# Reshaping a helical minibinder against a UspA domain-containing protein

The starting design was a 63-residue minibinder that laid helices 1 and 3 against a UspA domain-containing protein. Every structure and every shift in binding described here came from computation, and none was checked by experiment.

Target sequence: MTVGLDGSPESAAAARWAADEAELRGASLDLVHAEEWLENPPLPVTTAEERRQWAEAVLRDTADETRRVHPSLKVDTRRVGGLPSLALAHAAEDSDMLVLGSRALGSVRGFLVGSTGAGTVVEAVRPVVLVRSLDRGDNPPDGARDRGPIVVGVDIHQRNEELLAFAFEEASRLRCPLVIIHGWSLPPVLSYAPDLDPGVQQEMAHGITTALDEMISPWHAKYPSLQVESRATIGQPAIQILDAASTAALVVVGRRIRHSAFGTHIGPITHAVMHHAAAPVAVIAHE

Starting binder: SGKRRAIRRMIVRIIEAIYNEDYDRAIRLLRELLRDYGGDMAPSTVEALRELLRQVEAARRRQ

In silico complex, binder last:
């Protein structure tokens, strides 16, 4: 498990979430600070030596707190150089996941959009989990929400093996229900052809429901005691995922690894979930 | 009717091709639908499908 620390309350919440998760997995925890992390510069800071000492203090203090709460957990610390988003993604290449802090509110400058966190999601090949700190201070890494379901946003037209493996394993580990959502809509231009819509919509709904059930069946067979709900519903996909996420322990969404330098690296559904979901968000890269 | 079912099935296949980002297939099926069944659909439906064709052609250029 790798955690990116920048000295913020958000990154401290990420470290606590990751420590709990590492203990559940029987994994070690690697606390990492990227030295050029410009979003939260140390204050009052003027020299490279002062920045280094501050970074070492953040890492040491977080590790000491983590070891106090989790005495059996192996905790390591390190500083890494280079562009922060790349450095964090590379630091986590051999880890189960990378965990980062983010702040989410109703009126959001949200998760680290156009910042180290957003860039790291784009660069990482391992799962990236965005853990929020609420504006009510360092109120708890929400143990009460650990008992909510895991909500998974899938696209049946894309590869979902990595996404489903992560979600089923985590739901089994947490002993919580799994809700799998494929939201879909007809192309908007067809909304003005109502004599076509009811028949097309019904046929699409049947095919999507069948494909979703077929996709889930082998995974559910591996985890027969999990409560699994699937939803193949017409409507705005992001809204349906975000509505389900209001009580979720974790939201799991995919990101397709792009082979072209053109276009966005994060689809609109995943982007909306990253910026607006109240729960922690796991972003799973896939081919 | 048999024609109505065939039209519906072609539109479903077109939408599925779009969601799979198979824009070449979506364009071929849209052109075939309009050519072979354009007279069997309401004018507003034909216009919507022509606009969809333009949107898919634009999406292909962005690939």

Below, residues numbered up to 63 belong to the binder and higher numbers to the target. On helix 1, R8, I11, V12, I15 and E16 covered a largely nonpolar surface that included P187, L190, L196, V200 and M204. Y19 and N20 met H157, and E21, in a loop, formed a salt bridge with R256. Helix 3 rested on P187, V189 and the loop around D195. Each step mutated the baseline, meaning the best design up to that point.

## 1. V12T

V12, on helix 1, sat against the target's V200, E203 and M204. V12T likely made the binder far looser than the baseline, and no reliable complex emerged. Threonine is close to valine in shape but trades a methyl for a hydroxyl, which was probably costly to bury here.

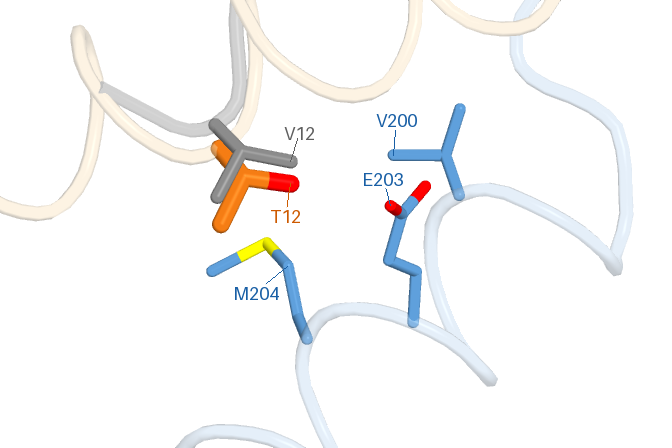
V12T beside target V200, E203 and M204, with the old side chain gray, the new one orange and target residues blue. Only one of the repeated predictions is pictured each time, with dashes for its possible hydrogen bonds; the text counts only contacts that most of the models share.

## 2. V12Y+E51I

V12 was changed together with E51, which lay against V189 from helix 3. Following V12Y+E51I, the design was predicted to bind much more weakly, with no trustworthy placement on the target. Tyrosine may have been too bulky for the valine's space, though E51I could also have contributed.

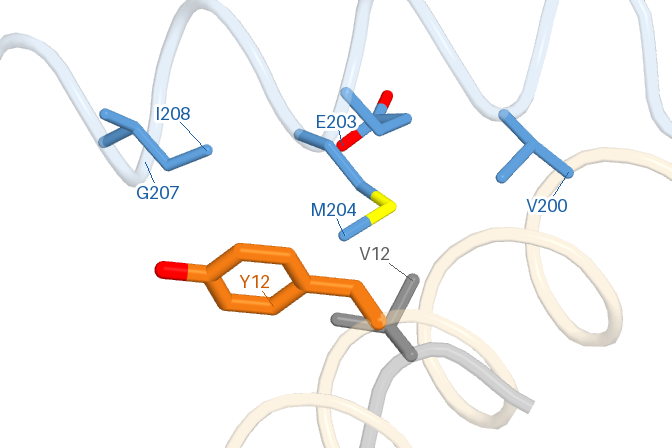
V12Y with target V200, E203, M204, G207 and I208.

## 3. I11V+V12T+L52R

Besides V12, this step altered I11, which touched L196 and V200, and L52 on helix 3, which touched P187 and V189. There was reason to expect far weaker binding, and the binder's position was uncertain. V12T had done as much alone, so the effects of shortening I11 and putting a charge at position 52 remained unknown.

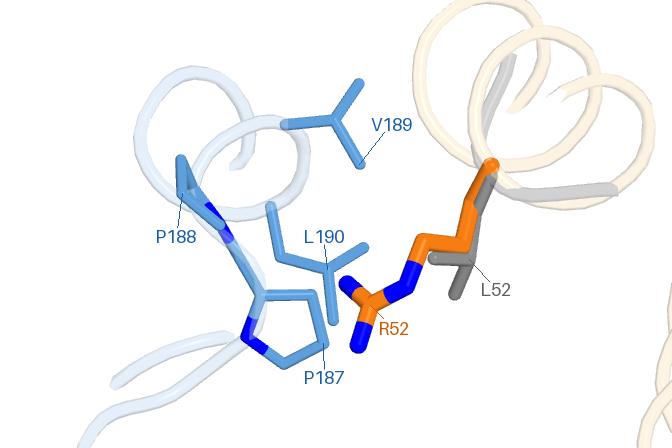
L52R, overlaid on the earlier design's pose, near target P187, P188, V189 and L190.

## 4. I7M+A42D+L49Q

I7 on helix 1 grazed L196, A42 in a loop grazed D195, and L49 on helix 3 grazed L190. The computed verdict was a severely impaired binder with no dependable bound structure. D42 may have repelled D195, or the polar Q49 may have disrupted hydrophobic packing, but no mutation was tested separately.

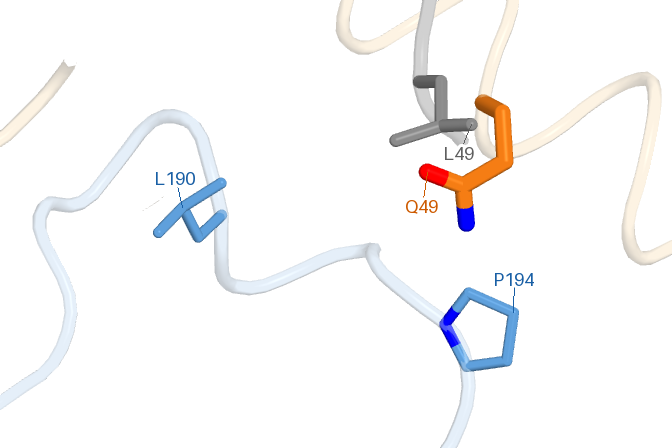
L49Q near target L190 and P194.

## 5. R4K

R4, early in helix 1, had no lasting contact with the target. Under R4K, predicted binding was essentially unaffected, and the baseline stayed. Lysine kept the positive charge and likewise found no steady partner.

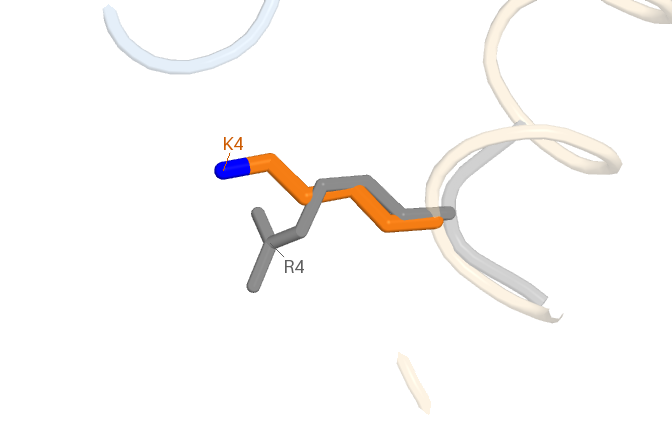
R4K, with no target residue close enough to draw.

## 6. R4K+E16W

The same lysine was paired with a mutation of E16, a helix 1 residue that touched only M204. Against the baseline, R4K+E16W likely won on binding, and both mutations were carried forward. K4 stayed clear of the target, while W16 spread across H157, M204, G207, I208 and A211. Since R4K alone had been neutral, the gain pointed to the tryptophan, whose broad ring probably buried nonpolar surface that glutamate had left uncovered.

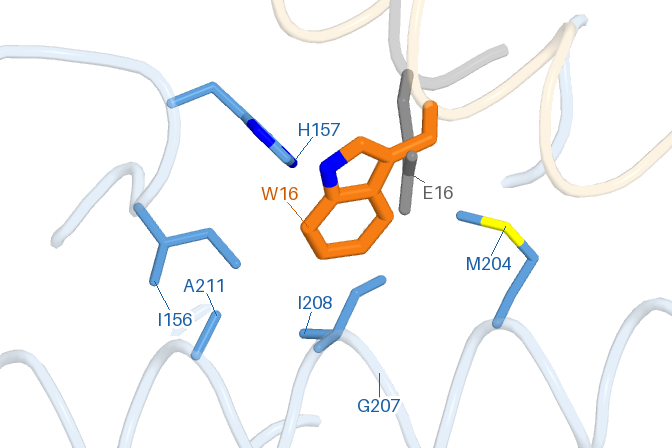
E16W with target I156, H157, M204, G207, I208 and A211.

## 7. Q55H

Q55, on helix 3, only brushed V189. Q55H likely made the binder tighter, and it joined the baseline. Histidine also just brushed V189, so its own contacts did not explain the gain. Elsewhere, T45 let go of A193, D195 and L196, while A42 settled against D195 and S44 hydrogen-bonded to it, suggesting that helix 3 had shifted.

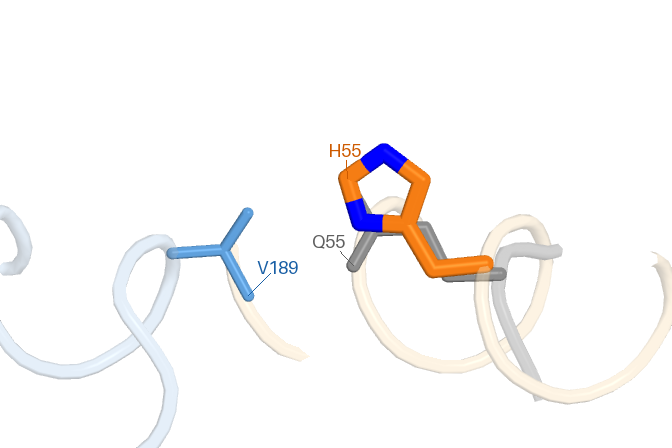
Q55H next to target V189.

## 8. R8E+R9Q

In this baseline, R8 on helix 1 formed salt bridges with D197 and E203 and lay along G199 and V200, while R9 skimmed E203. Following R8E+R9Q, the design was expected to bind more weakly. E8 still touched G199 and V200 but had no salt bridges, Q9 made no steady contact, and S44 lost its hydrogen bond to D195. Removing two positive charges and adding a negative one probably suited this acidic patch poorly.

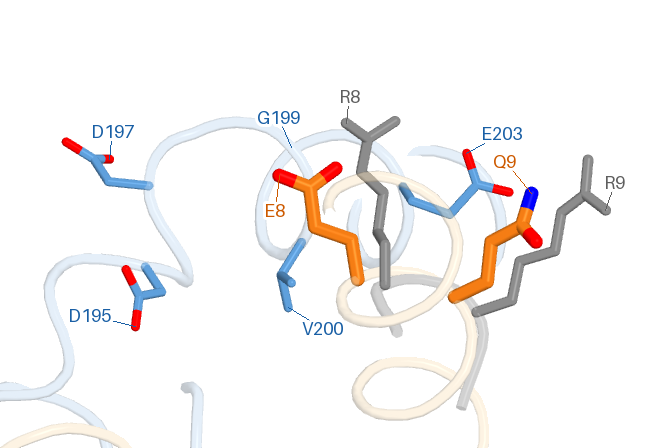
R8E+R9Q with target D195, D197, G199, V200 and E203.

## 9. V12A

V12 now rested on V200 and M204. There was reason to expect that V12A made binding far weaker, and no credible complex was found. Alanine is nonpolar but probably too small to fill the space. Together with V12T, this suggested that both size and hydrophobicity mattered.

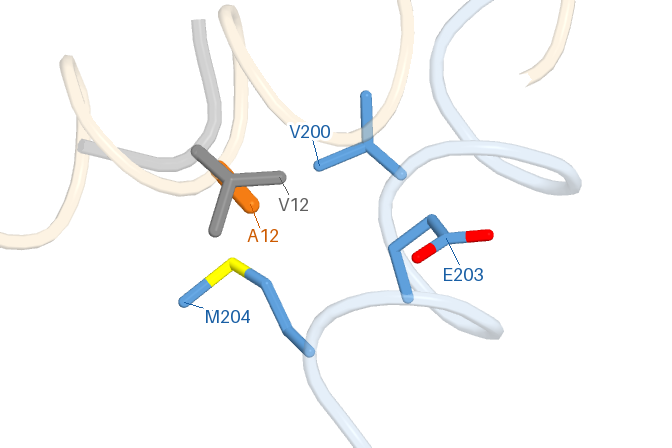
V12A beside target V200, E203 and M204.

## 10. Y19F+N20D+R61A

On helix 1, Y19 touched H157 and M204 and hydrogen-bonded to the backbone of S185, while N20 hydrogen-bonded to H157. R61, on helix 3, had no steady target contact. The predicted verdict was an improved binder, and all three mutations entered the baseline.

F19 gave up the S185 bond but added W184 to its contacts, D20 kept the bond to H157, and A61 stayed off the interface. Nearby, V12 regained E203 and R8 lost its salt bridge to that residue. A fully nonpolar ring may have suited W184, and a carboxylate can be a good partner for histidine, but the credit could not be divided.

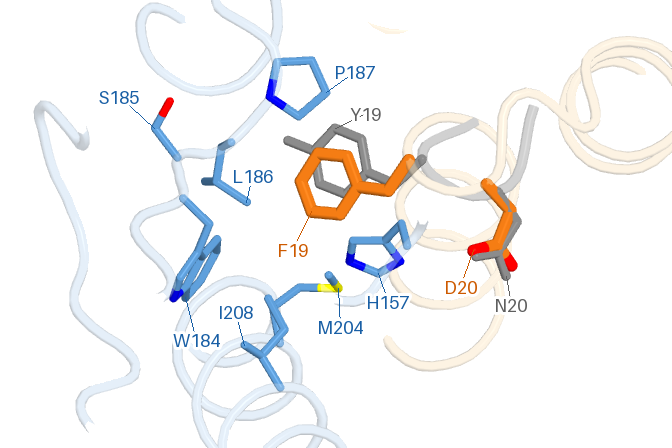
Y19F+N20D with target H157, W184, S185, L186, P187, M204 and I208.

## 11. R8Q

R8 still formed a salt bridge with D197 and lay along G199 and V200. Under R8Q, modelled binding was worse. Glutamine kept the G199 and V200 contacts and hydrogen-bonded to E203 and the G199 backbone, but the salt bridge disappeared, and A42 and S44 slipped off D195. As step 8 had also suggested, positive charge seemed to matter here, and neutral hydrogen bonds apparently could not replace it.

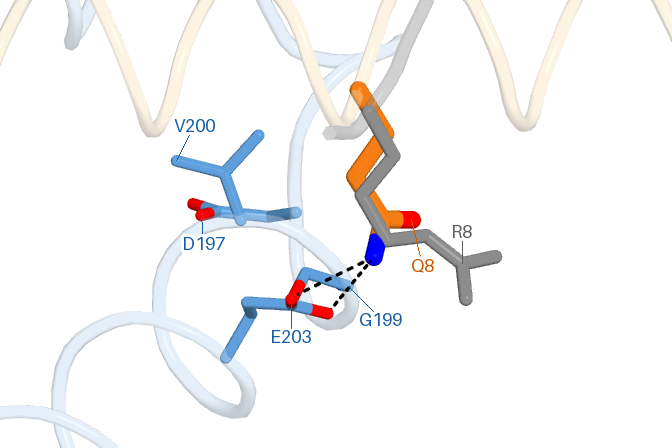
R8Q with target D197, G199, V200 and E203.

## 12. D20S+A42P

D20 hydrogen-bonded to H157, and A42 leaned on D195 from its loop. Against the baseline, D20S+A42P likely tied on binding, and it was not kept. S20 only grazed H157, P42 held the D195 contact, and F19 picked up P187. Either the hydrogen bond contributed little or other changes offset its loss.

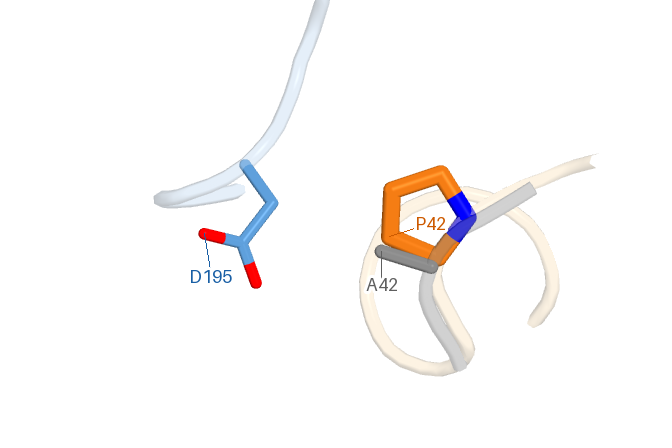
A42P next to target D195.

## 13. W16F+F19I+H55F

W16 covered H157, M204, G207, I208 and A211, F19 met H157, W184 and M204, and H55 brushed V189. W16F+F19I+H55F likely made the binder much looser, leaving no convincing placement. Shrinking two neighboring aromatics may have left their shared patch underfilled, although H55F could have played a part.

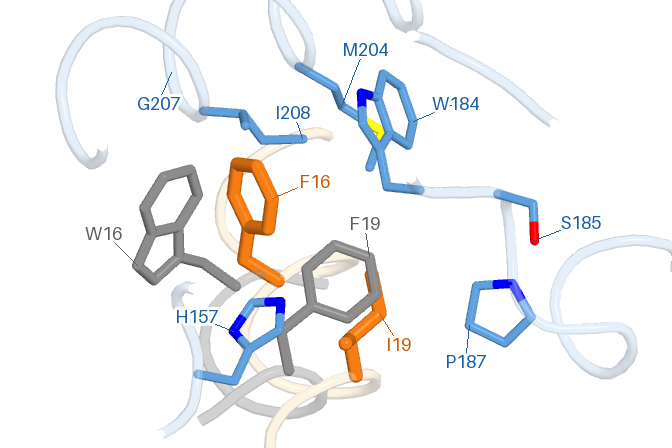
W16F+F19I with target H157, W184, S185, P187, M204, G207 and I208.

## 14. R8L+V12S+E21W

R8 and E21 formed salt bridges with D197 and R256, respectively, and V12 sat against V200, E203 and M204. Following R8L+V12S+E21W, the design was predicted to bind far more weakly, with no reliable complex. Both charge pairs were removed and position 12 became small and polar. The result fit earlier losses at positions 8 and 12 but did not isolate the role of E21.

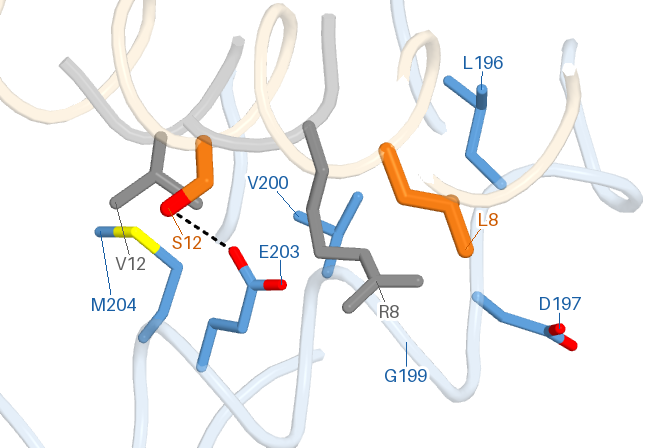
R8L+V12S with target L196, D197, G199, V200, E203 and M204.

## The final design and what the target favored

The best design came from step 10 and carried R4K+E16W+Y19F+N20D+Q55H+R61A. It was predicted to bind far better than the start, with a confidently modelled interface.

Final binder: SGKKRAIRRMIVRIIWAIFDEDYDRAIRLLRELLRDYGGDMAPSTVEALRELLRHVEAARARQ

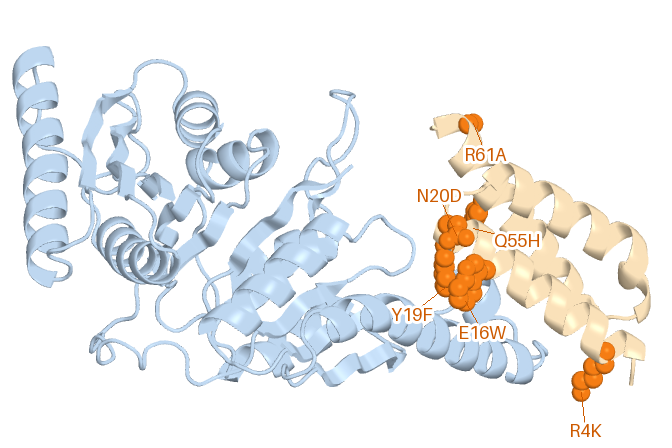
The whole final complex, with the target pale blue, the binder pale orange and side chains that differ from the start as orange spheres.

The predictions favored a hydrophobic face on helix 1 with charged edges. Position 12 called for a compact nonpolar side chain against V200 and M204, and every variant that replaced valine fared far worse. Position 16 did well with tryptophan, and position 8 with arginine facing D197. The best design also had phenylalanine at 19 beside W184 and histidine at 55, whose benefit remained unexplained. I11, I15, L49, L52 and the E21 salt bridge completed much of the interface, but none was tested alone. Positions 4, 20 and 42 tolerated some change.

The predictions argued against shrinking position 12 or making it polar, and against removing the positive charge at 8. Less certainly, they warned against bulk at 12, smaller side chains at 16 and 19, and acidic residues near D195 and D197.